A nonpolar helix face, an exposed strand edge and flexible loops ask different things of a binder, which must bury hydrocarbon without leaving polar groups unpartnered. This site, on a ferredoxin from Actinomycetes, combines all three, and the binder is a nanobody. Every complex here is modelled, and every binding outcome is a prediction, not a measurement.

Target sequence: MPYVWWQSEYDLQCHAFSLDQTDGSRSFYEAVCEHSVPDERVSRAQAGALCTTCLIKVGTELPDVRWRV

Starting nanobody: QVQLVESGGGLVQAGGSLRLACIASGRTISDLNMAWFRQAPGKEREFVAAIMNDGDTTYYGESVKGRFTISRDNAKNTVYLQMNRLKPEDTAVYFCAAVEPVGDANDWLRVPYFWGQGTQVTVSS

Predicted complex (target, then binder):
């Protein structure tokens, strides 16, 4: 389960962020699609459509076809 | 939860066509994002095509654009991949995926992926 999905206030899409970014030490996050967002501009209450690029990249990078994120 | 079963794979000569089907059960697919991925032996999994749950928006991998067409039939709970002008490089196991549009708001907003078991496509030269 290597990703979390958060909405960016910049585009109102939910992007995938690697779980290792979630340790509380960052002021900016970078999604798998390379969308950068400051911590203050991330909504953790999921809303909106999934970023298609994130959906594709997560599907490509999952280590096992049975893996759930 | 959703179960996905792919069919339509087989052996075909280069230049030929195949139509894959992904039949879903346990849940309707009308509000799911659906996709095809493929994996050849010794290679990383590759994105093929997606059809988004906004009705008809489609996306294609660069190596298949113009040759493959993804479509959805919600009445049959089925997603299709029409593959034309097949090349030996298209040889792979093709997997159907269903992706939930909504995560759990109380838990690091997850997006579950569900996968079929795959269907083999072999393109001979």
């Amino acid at each position: 389960m290597p990703y979390v999905w958060w909405q960016s206030e910049y585009d109102l899409q939910c992007h995938a962020f690697s779980l290792d970014q979630t340790d509380g030490s960052r002021s900016f996050y970078e999604a798998v699609c390379e969308h950068s967002v400051p911590d203050e501009r991330v909504s953790r209450a999921q809303a909106g459509a999934l970023c298609t690029t994130c959906l594709i990249k997560v599907g490509t990078e999952l280590p096992d076809v049975r893996w759930r994120v | 939860q959703v179960q996905l079963v792919e069919s339509g794979g087989g052996l075909v000569q280069a230049g030929g066509s195949l139509r894959l089907a992904c039949i879903a059960s346990g849940r309707t697919i009308s509000d799911l994002n659906m996709a095809w991925f493929r994996q050849a032996p010794g290679k990383e999994r590759e994105f093929v095509a997606a059809i988004m749950n906004d009705g008809d928006t489609t996306y294609y991998g660069e190596s298949v654009k113009g040759r493959f067409t993804i479509s959805r039939d919600n009445a049959k709970n089925t997603v299709y991949l029409q593959m034309n002008r097949l090349k030996p490089e298209d040889t792979a196991v093709y997997f159907c995926a269903a992706v939930e549009p909504v995560g759990d708001a109380n838990d690091w907003l997850r997006v579950p992926y569900f996968w079929g078991q795959g269907t083999q496509v072999t393109v001979s030269s």

Numbering runs sequentially along each chain, without an antibody scheme. Initially, the binder's framework and CDR loops cover the target helix around L55, while CDR3 also pairs with the strand at target W5. Each design changes the reference, the best binder so far.

## Design 1: M52K+Y59L

Both original CDR2 residues rest against target T52. The pair probably binds far more loosely than the reference, and no reliable pose emerges. Lysine may bring an unpartnered charge to the helix, but its effect cannot be separated from leucine's.

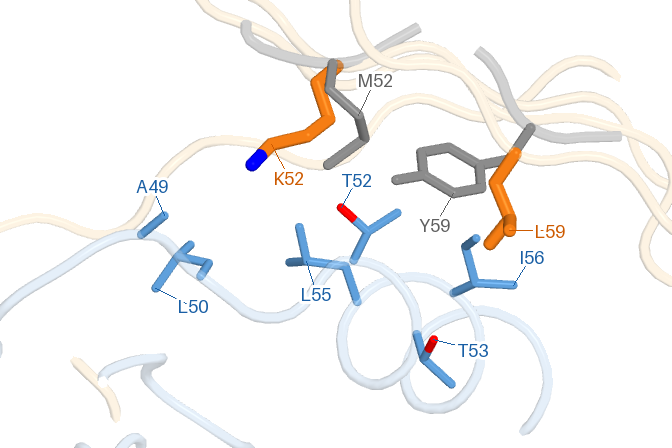
M52K+Y59L near target T52, L55 and I56, with old side chains gray, new ones orange and target residues blue. In every panel, a dashed line is a polar contact in that particular model; the text goes by what most predictions agree on, which may be fewer bonds.

## Design 2: V102D+F114Y

In CDR3, V102 grazes target Q46 and F114 lies against target R68. Introduced together, the changes severely compromise predicted affinity, leaving the binder's placement uncertain. Both add polarity, which could be costly where water is excluded.

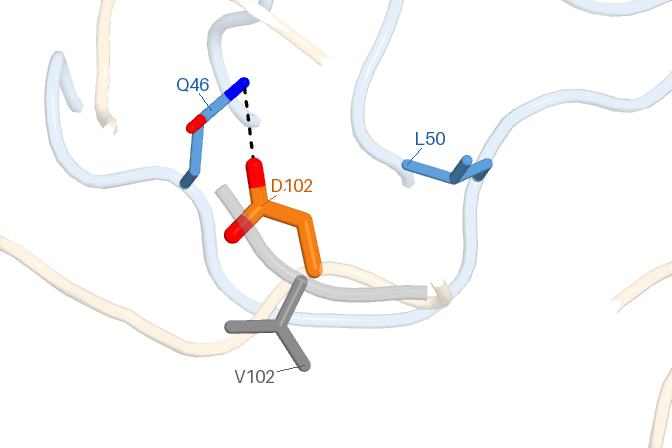
V102D beside target Q46 and L50.

## Design 3: Y59K+Y113T

Binder Y59 touches target T52. Y113, in CDR3, hydrogen-bonds to the backbone of target L55 and packs against L55, V58, G59, L62 and V69. The changes greatly loosen the modelled grip, and no convincing complex forms. Threonine is probably too short to replace tyrosine, though lysine may contribute.

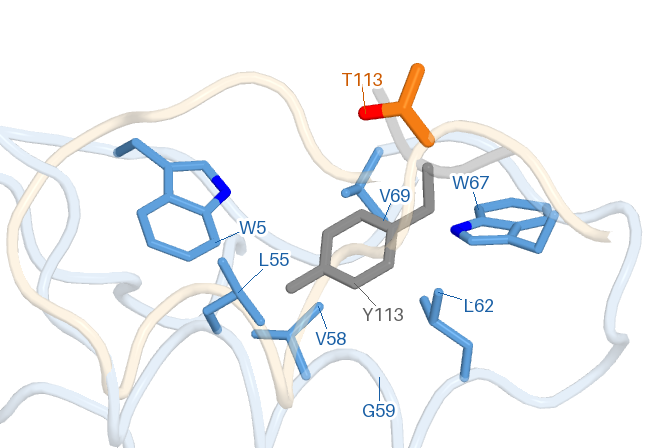
Y113T on the reference pose, near target L55, V58, G59 and L62.

## Design 4: V102G

This time binder V102, with its faint contact to target Q46, changes alone. Our model estimates sharply diminished binding and finds no dependable pose. So small a contact does not explain the loss. Branched valine may hold CDR3 in shape, a role that neither glycine nor the earlier aspartate would fill well.

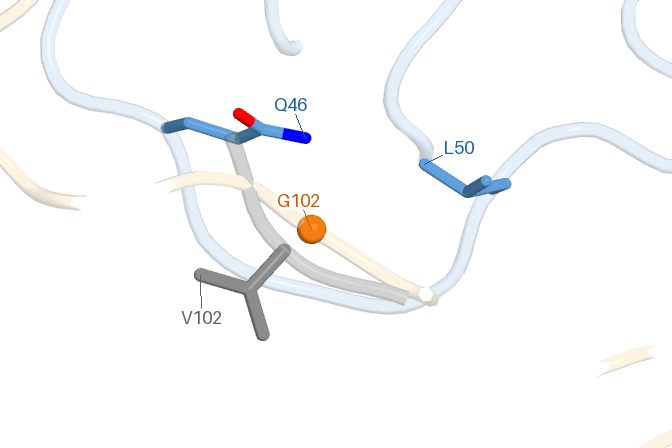
V102G on the reference pose, beside target Q46 and L50.

## Design 5: R110W+F114W

Binder R110 packs against target M1 and V69, and F114 against target R68. Relative to the reference, predicted binding deteriorates. The pose shifts, with W110 meeting target W67 and V69, and W114 meeting target Q46 and A47. The bulky rings may not fit the original arrangement.

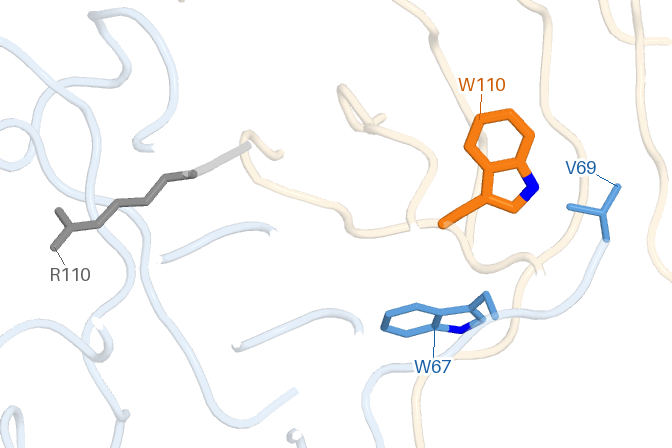
R110W near target W67 and V69, with the reference binder overlaid on this design's pose.

## Design 6: V111Y+Y113N

Binder V111 sits against target W5 and L50 and shares a backbone hydrogen bond with target V69, while Y113 grips the helix. This pair is probably far looser than the reference and has no trustworthy pose. It plausibly crowds one nonpolar space while emptying another.

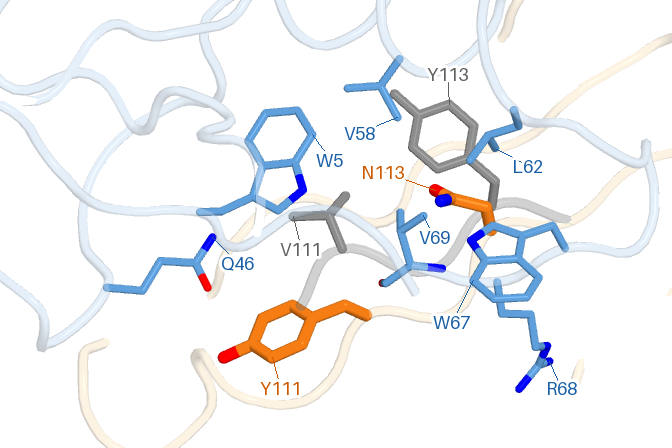
V111Y+Y113N on the reference pose, near target W5, V58, L62 and V69.

## Design 7: Y59N

Binder Y59 lies on target T52. With asparagine in its place, predicted affinity is roughly conserved, and the reference stays. N59 touches target T52 and I56, and binder M52 gains contact with target L55. The ring appears dispensable, so its loss alone is unlikely to explain designs 1 and 3.

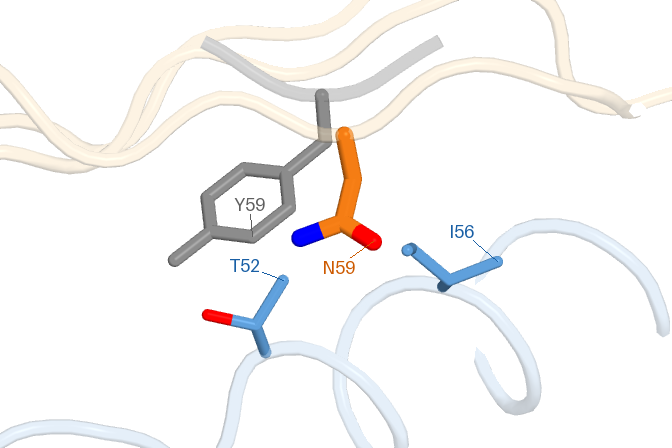
Y59N beside target T52 and I56.

## Design 8: V99M+R110V

V99, early in CDR3, contacts target L55, and R110 reaches target M1 and V69. Grafting these changes onto the reference greatly weakens its computed hold, with no settled pose. Methionine may be too long for its space, or valine too short to stand in for arginine.

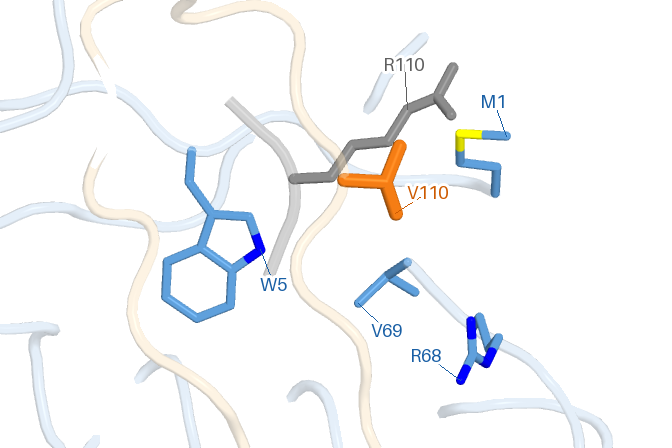
R110V on the reference pose, near target M1, W5 and V69.

## Design 9: V99P

The same valine against target L55 now becomes proline. Our model estimates stronger binding, making this the new reference. P99 keeps the L55 contact, and binder L109 gains one with target C14. Proline restricts the backbone, so it may preorganize CDR3 while still offering a compact nonpolar surface.

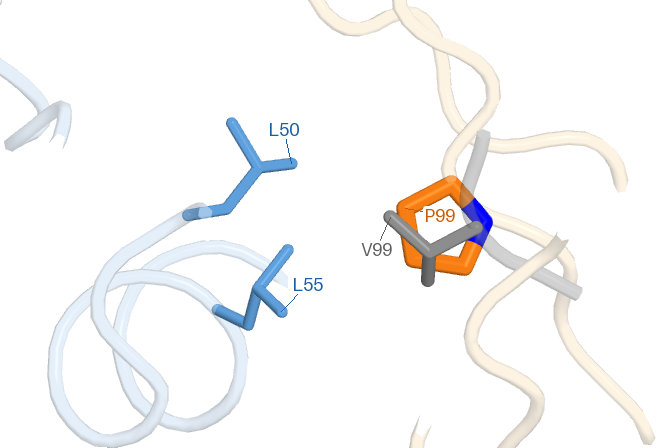
V99P beside target L50 and L55.

## Design 10: P99R+Y113R

Binder P99 touches target L55, whose backbone accepts a hydrogen bond from Y113. Predicted binding falls steeply, and no clear pose remains. Two long, charged side chains probably suit this nonpolar helix face poorly.

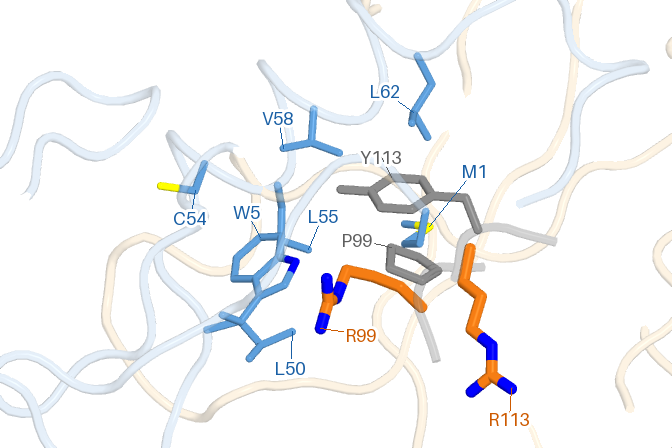
P99R+Y113R on the reference pose, near target L50, L55, V58 and L62.

## Design 11: V111I+Y113K

Binder V111 packs on target W5 and L50, and Y113 on target V58, G59 and L62. The design is probably much looser than the reference and cannot be placed confidently. Exchanging a ring for a charge seems the harsher change, though isoleucine's extra carbon could also matter.

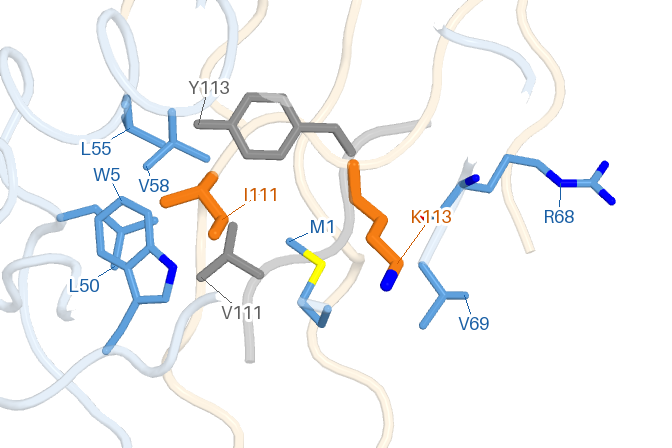
V111I+Y113K on the reference pose, near target W5, L50, L55 and V58.

## Design 12: G103R+W108E

In the reference CDR3, G103 only brushes target Q46, and W108 covers target V4 and L19. Together the changes improve predicted affinity, and both are carried forward. R103 hydrogen-bonds to the backbone of target R44, A45 and Q46. E108 loses L19, keeps V4 and hydrogen-bonds to target W6. Arginine's donors suit exposed loop carbonyls, and a carboxylate can accept a bond from tryptophan, but neither change can be credited alone.

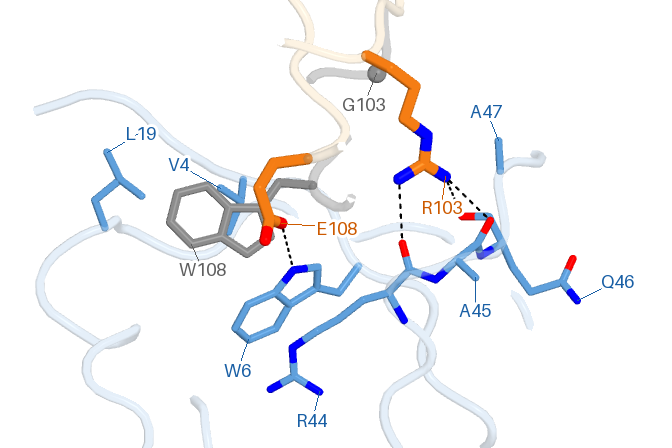
G103R+W108E near target V4, W6, L19, R44, A45 and Q46.

## Design 13: R103Y+Y113L

Binder R103 engages the backbone of target R44 to Q46, while Y113 bonds and packs to the helix. The substitutions loosen the modelled grip considerably. Y103 still finds backbone partners at target A45 and A47, but L113 merely skims target V58 and G59 and makes no hydrogen bond. Hydrophobicity alone appears unable to replace tyrosine, although losing arginine may also count.

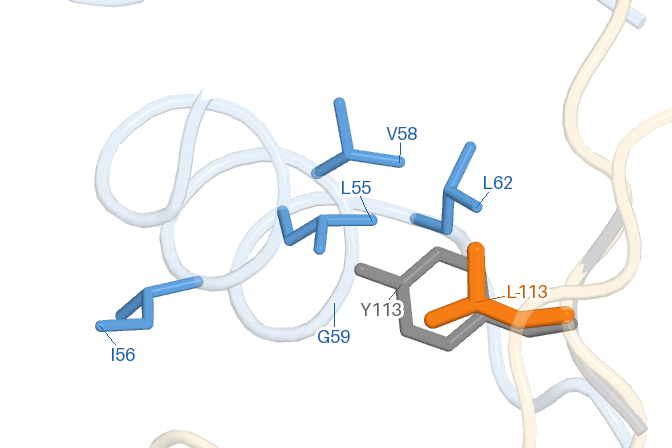
Y113L near target L55, V58, G59 and L62.

## Design 14: M52T+P99Q

Binder M52 rests on target T52, and P99 on target L55. Our model estimates a large drop in binding and yields no secure pose. Both replacements make the helix's covering more polar, and glutamine would also release proline's backbone constraint.

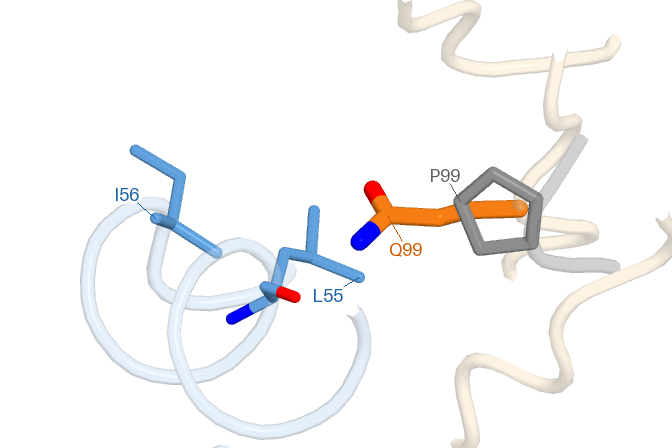
P99Q on the reference pose, beside target L55 and I56.

## Design 15: R103G+Y113H

Binder R103 bonds to the target loop around A45, and Y113 to the helix at L55. Predicted binding deteriorates badly, with the pose unresolved. Glycine has no side chain to reach the loop, and histidine, though aromatic, probably lacks tyrosine's reach.

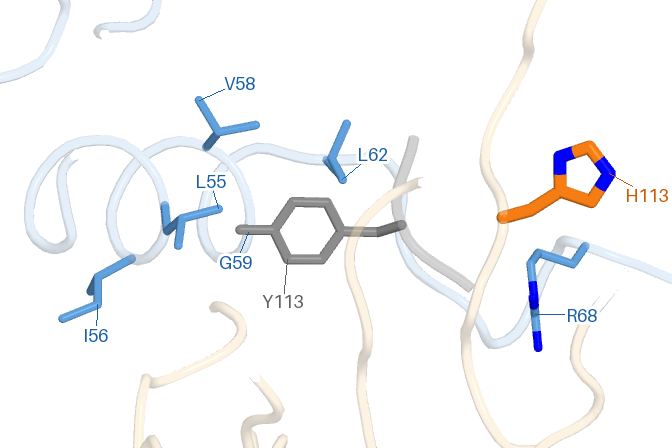
Y113H on the reference pose, near target L55, V58, G59 and L62.

## Design 16: N33D+T57S

N33, in CDR1, packs against target L55, while T57, in CDR2, has no lasting target contact. The pair is probably tighter than the reference and replaces it. D33 still touches L55, S57 stays out of contact, and binder P101 now meets target L50. A subtle loop adjustment is possible, but the contacts do not show which change helps or why.

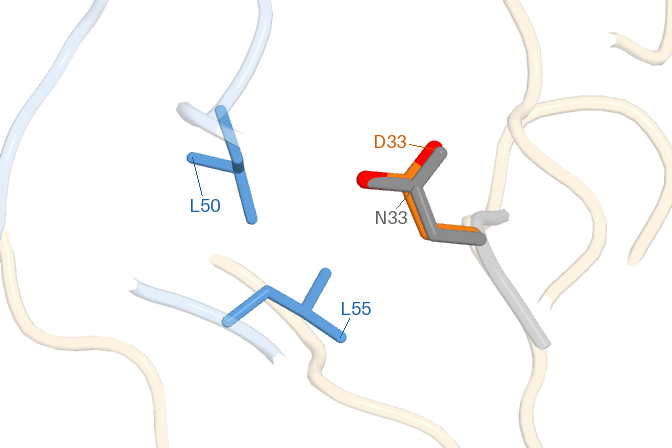
N33D near target L50 and L55.

## Design 17: R110L+V111I

Binder R110 now hydrogen-bonds to the backbone of target M1 and packs on V4, while V111 contacts target W5 and L50. Introducing the changes greatly reduces predicted affinity. L110 loses the hydrogen bond and only grazes target Y3, V4 and W5. I111 keeps valine's partners, but binder P101 leaves target L50. The missing bond, crowding by isoleucine, or both may be responsible.

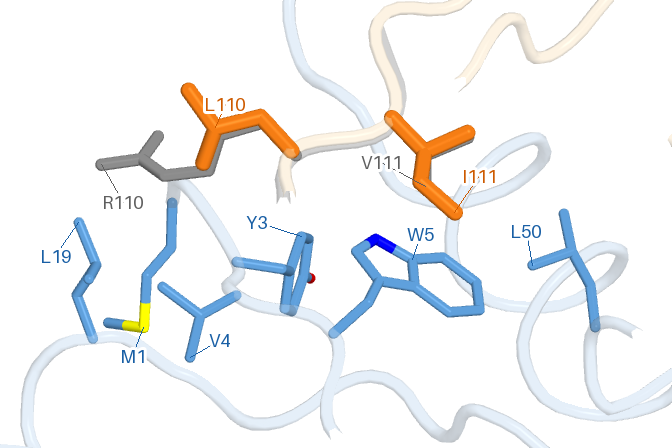
R110L+V111I near target M1, Y3, V4, W5 and L50.

## Design 18: R103F+Y113K

Binder R103 bonds to the backbone of target R44 and A45, and Y113 retains its helix contacts. These changes leave the computed grip far weaker, without a credible pose. Phenylalanine's ring cannot donate arginine's hydrogen bonds, and lysine is probably a poor match for the nonpolar helix.

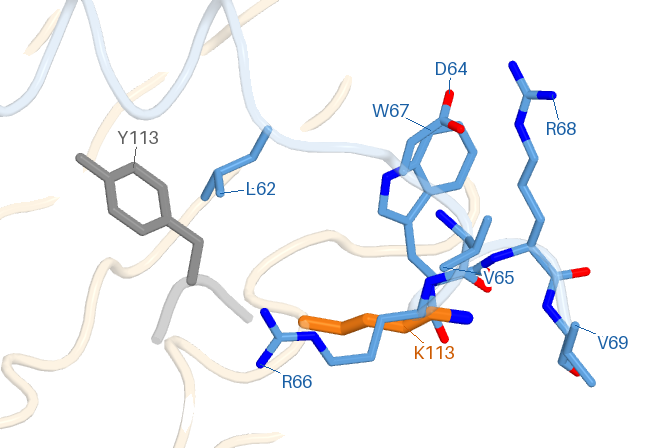
Y113K on the reference pose, near target L62, D64, W67 and V69.

## What the predictions favor

The best design overall is design 16, which carries N33D+T57S+V99P+G103R+W108E. It has a confidently modelled interface and is predicted to bind far better than the starting nanobody.

Final sequence: QVQLVESGGGLVQAGGSLRLACIASGRTISDLDMAWFRQAPGKEREFVAAIMNDGDSTYYGESVKGRFTISRDNAKNTVYLQMNRLKPEDTAVYFCAAPEPVRDANDELRVPYFWGQGTQVTVSS

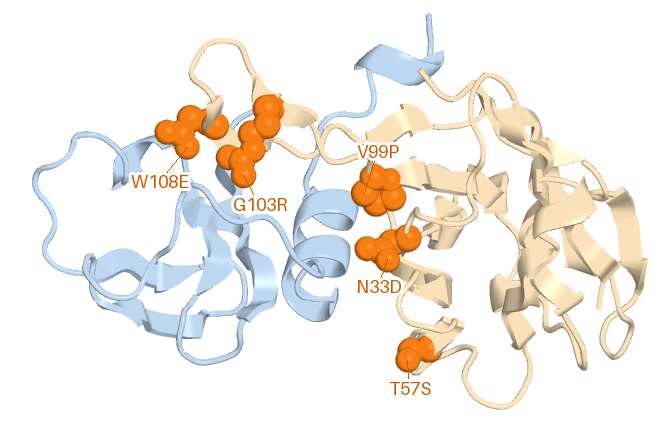
The final complex, with the target pale blue, the binder pale orange and side chains that differ from the start as orange spheres.

On the target helix, the predictions favor close packing, with compact proline at binder position 99 and tyrosine at 113, which combines a broad ring with a backbone hydrogen bond. Every design replacing Y113 fares far worse, although each also carries a second change. Binder D33, M52, F37, F47 and W115 extend the cover, and binder R45 forms a salt bridge with target D64. Binder position 59 tolerates asparagine.

Along the target strand, the favored arrangement keeps binder L109 paired with the W5 backbone and V111 against the W5 side chain and L50. Nearby polar groups are met by binder R103 at the target R44 loop, E108 at target W6 and R110 at target M1.

The predictions argue against long or polar replacements at binder position 99, extra bulk at 111 and removal of either CDR3 arginine, though this evidence comes from paired changes. They also favor keeping binder V102, which hardly touches the target yet cannot give way to glycine without a large predicted loss.